The target was the N-terminal domain of a type II secretion system protein, GspE, from Marispirochaeta. Its site combined helical surface with adjoining loops and mixed hydrophobic patches with charged side chains. The binder was an antibody Fv.

Target sequence: MKKKRVPIGKFLVARGLLSVEEERAVAEEQKNLDEDDYEAFGRIAVRKGFITAEAVKEAMKERSRLEKNA

Starting design: VH: EVQLQQSGPGLVKPSQTLSLTCAISGDSVSSNRIIWNWIRQSPSRGLEWLGRTISRYSWSNDYAVSVKSRITINPDTSKNQFSLQLNSVTPEDTAVYYCARSGTSLGPSSGPYGMEVWGQGTMVTVSS VL: QAVVTQPASVSGSPGQSITISCTGTSSDVAILLFVSWYQQHPGKAPKLIIYEVSKRPSGISYRFSGSKSGNTASLTISGLQAEDEANYYCSSPYPLISFGGGTKVTVL

The predicted pose of the binder on its target:
Amino acid sequence: MKKKRVPIGKFLVARGLLSVEEERAVAEEQKNLDEDDYEAFGRIAVRKGFITAEAVKEAMKERSRLEKNA
Amino acid sequence: EVQLQQSGPGLVKPSQTLSLTCAISGDSVSSNRIIWNWIRQSPSRGLEWLGRTISRYSWSNDYAVSVKSRITINPDTSKNQFSLQLNSVTPEDTAVYYCARSGTSLGPSSGPYGMEVWGQGTMVTVSS
Amino acid sequence: QAVVTQPASVSGSPGQSITISCTGTSSDVAILLFVSWYQQHPGKAPKLIIYEVSKRPSGISYRFSGSKSGNTASLTISGLQAEDEANYYCSSPYPLISFGGGTKVTVL
């Protein structure tokens, strides 16, 4: 059985890098995208001004490391 | 060394507003990736997180559901402090109130992701 | 309501190891992702002893260790000493910061 992966939005909230309201806003926008217009959670969060691209990149690296070491 | 110094009245009448202040030395309230928290503790409810403020691009506040309708946390960059206001208090709000600082542990200088620095505590009694 | 739960009390004799559990009230994997632990002696502010599940802040004894497995985080105190008698709280920062109910540790 594969372990559950932590979605990037929940990871960012758990790390204190997004508020709950910010995560909800990004998730809602992503959910409403057409299939052809898909945009990754981190890109939407950066475009909305909630977090920097550098912070998302750092968080994604940490999440990947924690998944490999788990 | 970061230190937190609390101030505010220890006695508040029911229905009034509880106001406390946490002064910061050795750090800035505007520091990126630092979380500024208020917590309270009573014999009946133990430790209860109330809310936080954090500076990223703009100020962001999160509040515990139980107090969200009555609480405001305000940073003050000119005085290097942050405050707690809790409206419409009742005797159930009697507790020791703490401010606390947490890092986020992302990047080498952010510090532990946990409340490592605490104020001294302020006993607040809500009574006629 | 509670995001994590703890036993009300745990006891042990000097020199023994004890373990305190911190269990998520739902199966959401994010709840235990960055659990922290606090020690509190009477009349004092809480003191951070473990952060991010298993890391010790500077100045915290190696007798304190943290781990997690499944839906439970654990604090282990080895070589139990009289000064370890205190209340211990776990905390989850997801979705909002919350504390467990606390565990009173008694040294027999």
């Amino acid at each position: 059985m594969k372990k559950k992966r932590v979605p990037i939005g929940k990871f960012l909230v758990a790390r204190g890098l997004l508020s709950v309201e910010e995560e909800r806003a990004v998730a809602e926008e992503q959910k409403n995208l057409d299939e052809d217009d898909y945009e990754a959670f981190g890109r939407i969060a950066v475009r909305k001004g909630f977090i920097t691209a550098e912070a998302v990149k750092e968080a994604m690296k940490e999440r990947s490391r924690l998944e490999k070491n788990a | 060394e970061v230190q937190l110094q609390q101030s505010g009245p220890g006695l508040v009448k029911p229905s009034q507003t509880l106001s406390l202040t946490c002064a910061i030395s050795g750090d800035s309230v505007s520091s990126n990736r630092i979380i500024w928290n208020w917590i309270r503790q009573s014999p009946s409810r133990g430790l209860e997180w109330l809310g936080r403020t954090i500076s990223r691009y703009s100020w962001s506040n999160d509040y515990a559901v139980s107090v969200k309708s009555r609480i405001t946390i305000n940073p003050d960059t000119s005085k290097n402090q942050f405050s707690l206001q809790l409206n419409s208090v009742t005797p159930e709000d009697t507790a020791v109130y703490y401010c606390a600082r947490s890092g986020t542990s992302l990047g080498p200088s952010s510090g532990p992701y946990g409340m490592e620095v605490w104020g001294q505590g302020t006993m607040v009694t809500v009574s006629s | 309501q509670a995001v994590v739960t703890q036993p009300a009390s745990v006891s042990g004799s000097p020199g023994q190891s004890i373990t305190i559990s911190c269990t998520g009230t739902s199966s959401d994997v994010a709840i235990l992702l960055f659990v922290s632990w606090y020690q509190q002696h009477p009349g004092k502010a809480p003191k951070l002893i473990i952060y991010e599940v298993s890391k010790r802040p500077s100045g915290i004894s190696y007798r304190f260790s943290g781990s997690k497995s499944g839906n439970t985080a654990s604090l282990t105190i080895s070589g139990l000493q009289a000064e370890d008698e205190a209340n211990y709280y776990c905390s989850s920062p997801y979705p909002l910061i919350s504390f467990g109910g606390g565990t009173k540790v008694t040294v027999l």

All structures and changes in binding were computed by a model, and none was measured. Numbering is sequential along each chain. Binder residues are labelled heavy or light, and unlabelled residues belong to the target. Each mutant was built on, and compared with, the best design so far, called the working design.

## Heavy Y113N + light P95R

Heavy Y113, in CDR-H3, packed against A14 and R15 and hydrogen-bonded to the backbone of A14 and G16. Light P95, in CDR-L3, grazed V13 and V20. The mutant was predicted to bind worse than the starting design and was dropped. The asparagine hydrogen-bonded to the R15 backbone, the arginine found no lasting partner, and the pose shifted. A small amide probably could not replace the ring's packing, although the proline's loss may also have mattered.

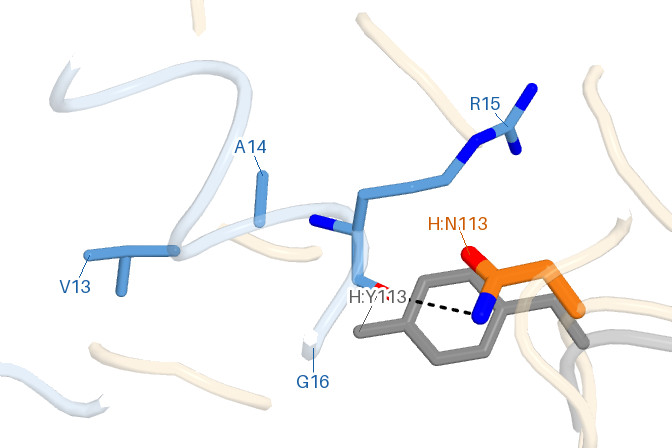
Heavy Y113N is shown beside V13, A14, R15 and G16, with the old side chain gray, the new one orange and target residues blue. Dashes in these pictures mark polar contacts in a single prediction; the text counts only contacts that most of the models share.

## Light L33T + light P93A

Light L33, in CDR-L1, lay against V6 and F11, while light P93, in CDR-L3, brushed V13 and A14. Computationally, the mutant bound comparably to the working design, which was retained. The threonine kept only V6, and the alanine grazed A14. Heavy R52 gained hydrogen bonds to the target backbone, while light D28 lost its salt bridge with K10. Neither original side chain appeared essential.

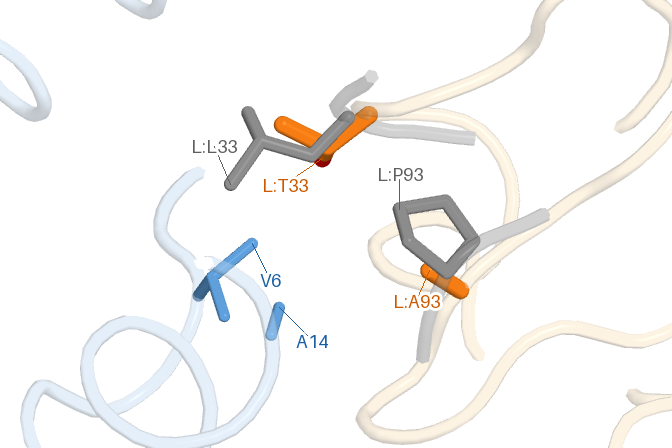
Light L33T + light P93A are shown near V6 and A14, with the old binder laid onto the new pose.

## Light L33V + light F34N

Light L33 touched V6 and F11, and its neighbor light F34 packed against F11, A14, R15 and L66. The pair was a heavy loser for predicted binding and was discarded. The model could not place this mutant reliably, so its contacts were unknown. Since light position 33 had tolerated threonine, the likelier cause was a small polar group replacing a ring on a largely hydrophobic patch.

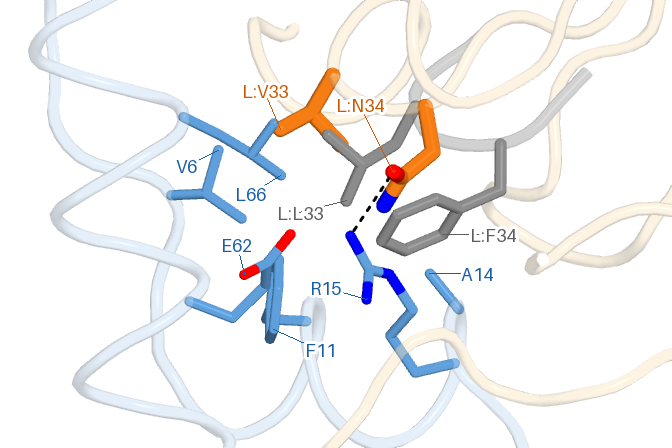
Light F34N + light L33V are shown with V6, F11, A14, R15, E62 and L66.

## Heavy S105T + heavy Y113L

In CDR-H3, heavy S105 skimmed R15, and heavy Y113 both packed and hydrogen-bonded at the A14–G16 turn. With these mutations, the binder became neither tighter nor weaker in the model, and the working design stood. The threonine still only skimmed R15. The leucine packed against R15 without any hydrogen bond, suggesting that hydrophobic bulk could do much of the tyrosine's job.

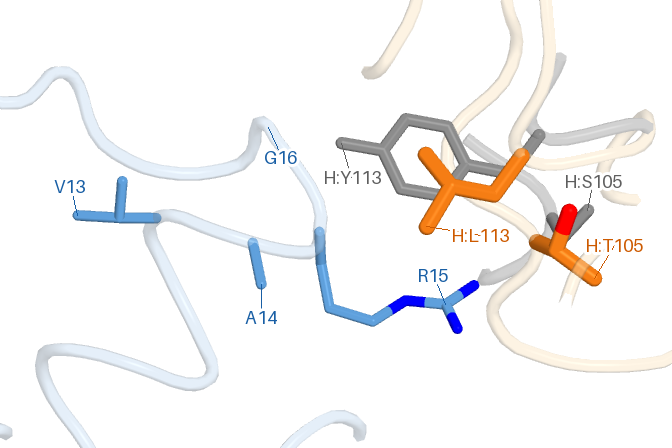
Heavy Y113L + heavy S105T are shown with V13, A14, R15 and G16.

## Heavy S105D + heavy Y113F

The same positions changed again: heavy S105 at the edge of R15, and heavy Y113 against A14, R15 and G16. The mutant showed no change in predicted affinity and was not adopted. The aspartate made a backbone hydrogen bond with R15, and the phenylalanine preserved the packing on A14 and R15. The tyrosine's hydroxyl seemed dispensable, unless the new bond made up for it.

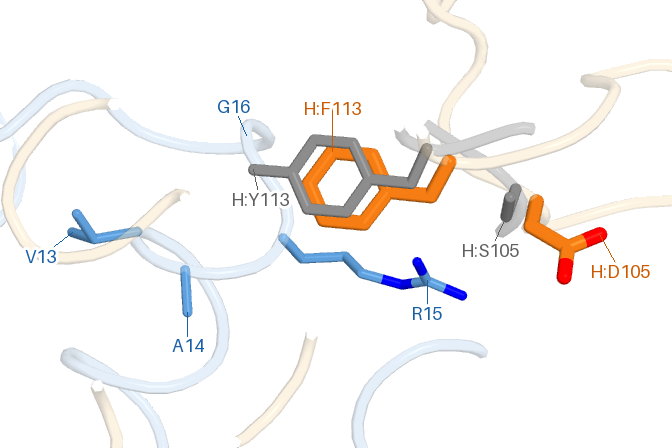
Heavy Y113F + heavy S105D are shown with V13, A14, R15 and G16.

## Heavy Y57H + light L32I

Heavy Y57, in CDR-H2, rested on G49, I51 and T52, whereas light L32, in CDR-L1, had no stable contact. The model judged binding better, and this mutant became the working design. Neither new side chain held a persistent contact. Elsewhere, heavy R52 hydrogen-bonded to the V13 backbone and heavy I54 settled against G16 and S19, while some other contacts disappeared. The benefit may have come from this resettling, but it could not be assigned to either mutation.

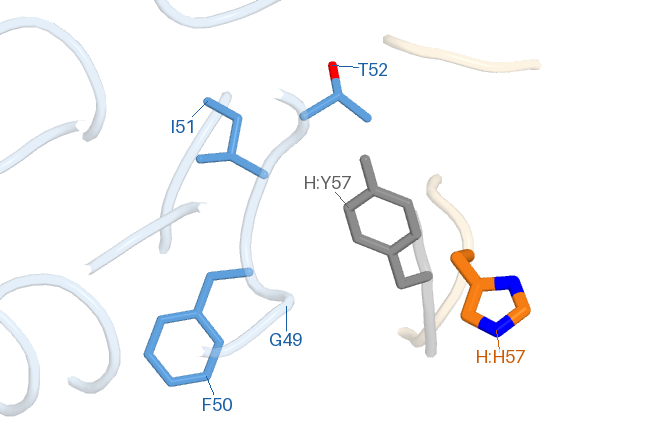
Heavy Y57H is shown with G49, F50, I51 and T52.

## Light D28A + light L96V

Light D28, in CDR-L1, no longer had a regular partner, and light L96, in CDR-L3, packed against V20. Following these mutations, the target was expected to be bound less well, and both were rejected. Neither replacement held on to the target. Valine, a carbon shorter than leucine, probably failed to reach V20, though removing an acid facing a lysine-rich region could also have contributed.

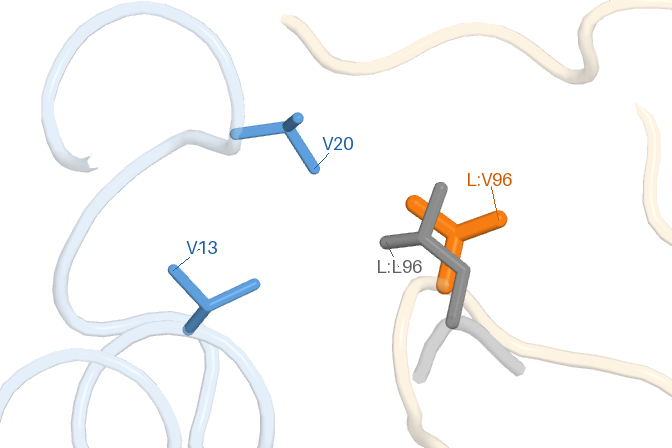
Light L96V is shown with V13 and V20.

## Heavy R56Y + heavy T104Q

Heavy R56, in CDR-H2, formed a salt bridge with E22 and a hydrogen bond to the F50 backbone. Heavy T104, in CDR-H3, packed on L17 and made a backbone hydrogen bond with R15. In the computation, the mutant compared very unfavorably with the working design and was set aside. No trustworthy pose emerged. Tyrosine could not reproduce the charge pairing, and the longer glutamine may have crowded the loop, so either could have been responsible.

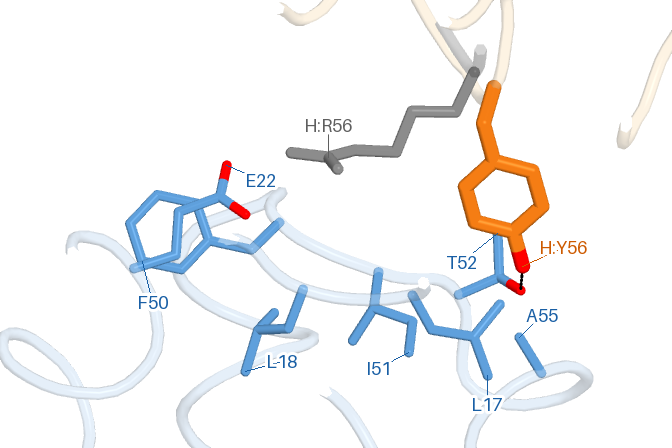
Heavy R56Y is shown with L17, L18, E22, F50, I51, T52 and A55.

## Heavy Y113R + light V29I

Heavy Y113 packed on R15 and hydrogen-bonded to the A14 backbone, while light V29, in CDR-L1, had no consistent contact. For predicted binding, this combination lost by a wide margin and was abandoned. The isoleucine reached K4 and V6. The arginine formed a salt bridge with E62, but it also lay against R15, and repulsion between these positive charges plausibly outweighed the added contacts.

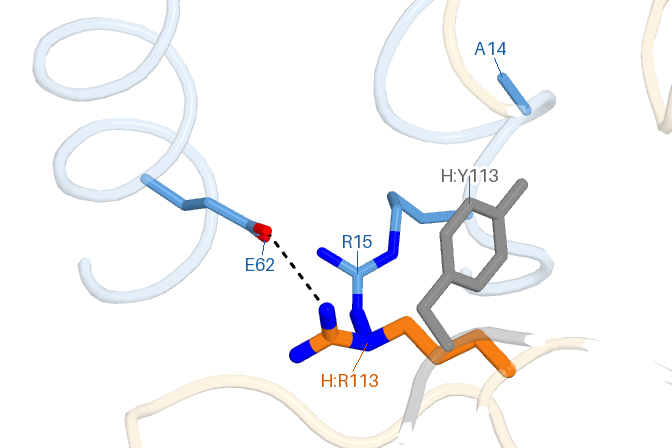
Heavy Y113R is shown with A14, R15 and E62.

## Heavy R52Y + heavy S105T

Heavy R52, in CDR-H2, hydrogen-bonded to the V13 backbone, and heavy S105 grazed R15. Once both were replaced, the design became a tighter binder in the model and took over as the working design. The tyrosine made no lasting contact, and the threonine only grazed R15. Heavy R56 gained packing on L17 and L18 and a hydrogen bond to the G16 backbone, while heavy I54 loosened. The mutated residues' own contacts did not explain the improvement.

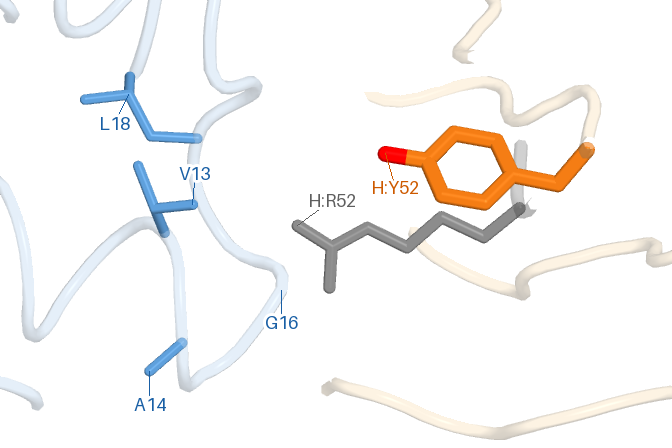
Heavy R52Y is shown with V13, A14, G16 and L18.

## Heavy L106F + heavy Y113G

Heavy L106, in CDR-H3, packed against R15 and E58. Heavy Y113 covered A14 and R15 and hydrogen-bonded to the backbone from A14 to G16. The mutant showed a large loss of predicted affinity and was not kept. The phenylalanine spread over L17, E58, A59 and E62, but the glycine lost touch with the target. Removing the tyrosine side chain, and making the loop more flexible, probably cost more than any added packing returned.

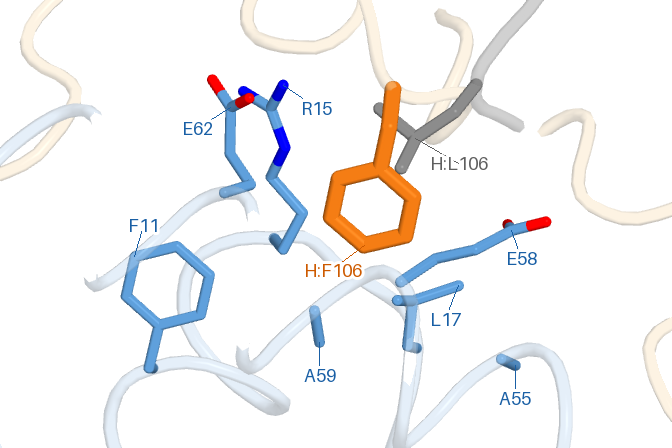
Heavy L106F is shown with F11, R15, L17, A55, E58, A59 and E62.

## Heavy I54T + heavy Y113K

Heavy I54, in CDR-H2, lightly touched G16, and heavy Y113 sat on the A14–G16 turn. Modelled binding was judged far worse, so the working design stayed. Neither new residue kept a stable contact. Lysine, like arginine before it, seemed a poor match for a position facing R15, though the threonine's share of the loss was unknown.

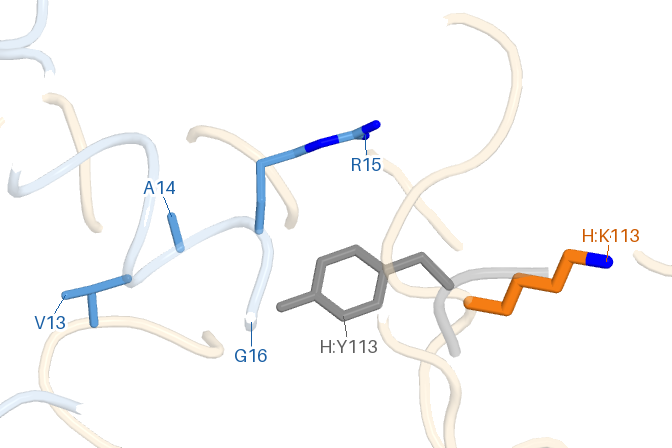
Heavy Y113K is shown with V13, A14, R15 and G16.

## Heavy Y113A + light F34M

Heavy Y113 and light F34 both packed against A14 and R15, with light F34 also reaching F11 and L66. The mutant was predicted to bind much more weakly and was dropped. The alanine no longer engaged the target, and the methionine kept F11, A14 and R15 but lost L66. Removing both rings probably left this helix end poorly covered, and a new salt bridge from light E52 to R65 did not compensate.

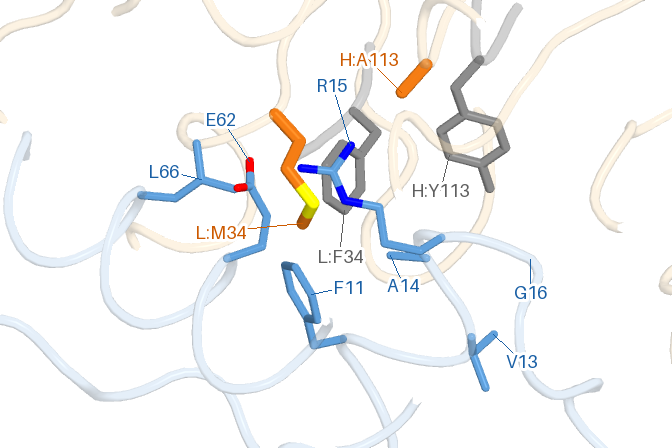
Light F34M + heavy Y113A are shown with F11, V13, A14, R15, G16, E62 and L66.

## Heavy Y52R + heavy M115L

Neither heavy Y52, in CDR-H2, nor heavy M115, in CDR-H3, had a regular contact. Computationally, the mutant compared favorably with the working design and replaced it. The restored arginine hydrogen-bonded to the backbone of V13 and L18, and heavy R33 gained a salt bridge with E58. The leucine stayed off the target. Arginine suits exposed backbone carbonyls, but both its removal and its return had accompanied gains, so the leucine may have helped indirectly by shaping CDR-H3.

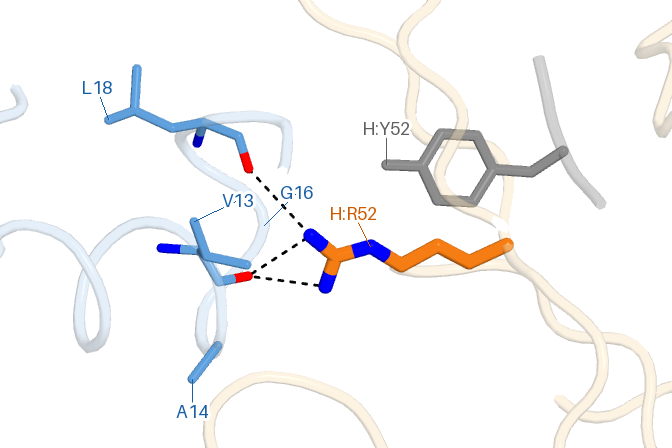
Heavy Y52R is shown with V13, A14, G16 and L18.

## Heavy I54R + light F34W

Heavy I54 packed on G16, and light F34 now lay against V6, F11 and L66. This pair was a loser for predicted binding and was rejected. The tryptophan kept the same partners, and the arginine kept G16 while adding a hydrogen bond to its backbone. However, heavy R33 lost L17 and E58, and heavy R56 lost L17. The bulkier side chains may have nudged the heavy chain away from these residues.

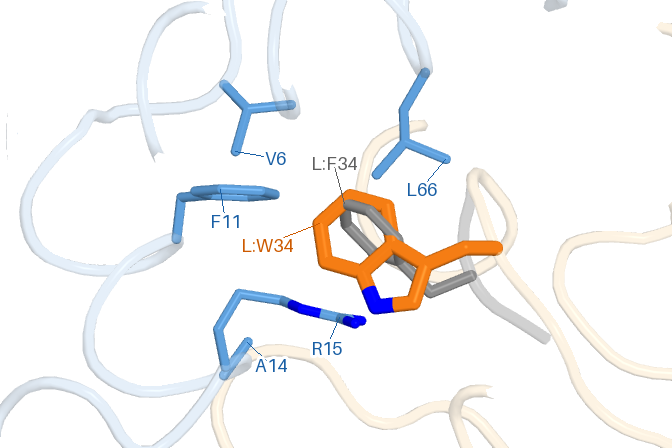
Light F34W is shown with V6, F11, A14, R15 and L66.

## The resulting design

The best design carried heavy Y57H + heavy S105T + heavy M115L + light L32I, with heavy position 52 back at arginine. It was predicted to bind far better than the start, with a confidently modelled interface.

Final design: VH: EVQLQQSGPGLVKPSQTLSLTCAISGDSVSSNRIIWNWIRQSPSRGLEWLGRTISRHSWSNDYAVSVKSRITINPDTSKNQFSLQLNSVTPEDTAVYYCARSGTTLGPSSGPYGLEVWGQGTMVTVSS VL: QAVVTQPASVSGSPGQSITISCTGTSSDVAIILFVSWYQQHPGKAPKLIIYEVSKRPSGISYRFSGSKSGNTASLTISGLQAEDEANYYCSSPYPLISFGGGTKVTVL

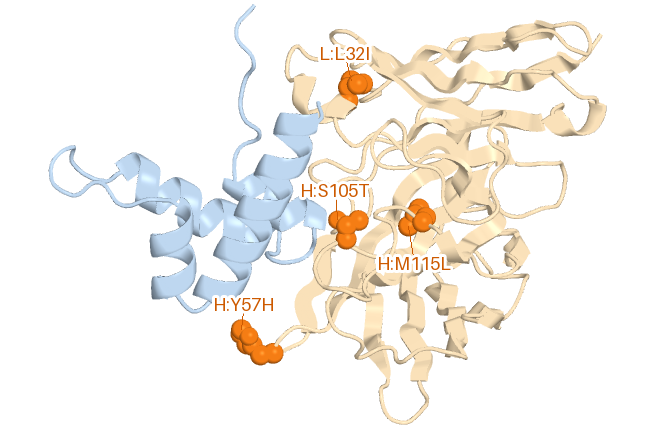
The final complex is shown with the target pale blue, the binder pale orange and the side chains that differ from the start as orange spheres.

## What the target wanted

The predictions favored a large, uncharged side chain at heavy position 113, against R15. Tyrosine, phenylalanine and leucine all served, whereas every mutant with a small or positively charged residue there fared worse. They also favored phenylalanine at light 34, over V6, F11 and L66, and leucine at light 96, reaching V20.

Charged partners surrounded this packing in the final model: heavy R56 with E22, heavy R33 with E58, heavy K68 with E21 and light E52 with R15. Heavy R52 bonded to the backbone of V13 and L18. In CDR-H3, heavy T104 made a backbone hydrogen bond with R15, heavy T105 hydrogen-bonded to R15 and E62, and heavy L106 packed between R15, L17, E58 and E62.

Because mutations came in pairs, these preferences remained inferences. The predicted gains came from changing peripheral or non-contacting residues while preserving the central ones. The changes to avoid were stripping bulk from the hydrophobic contacts, setting a positive charge against R15, and replacing heavy R56 and heavy T104 together.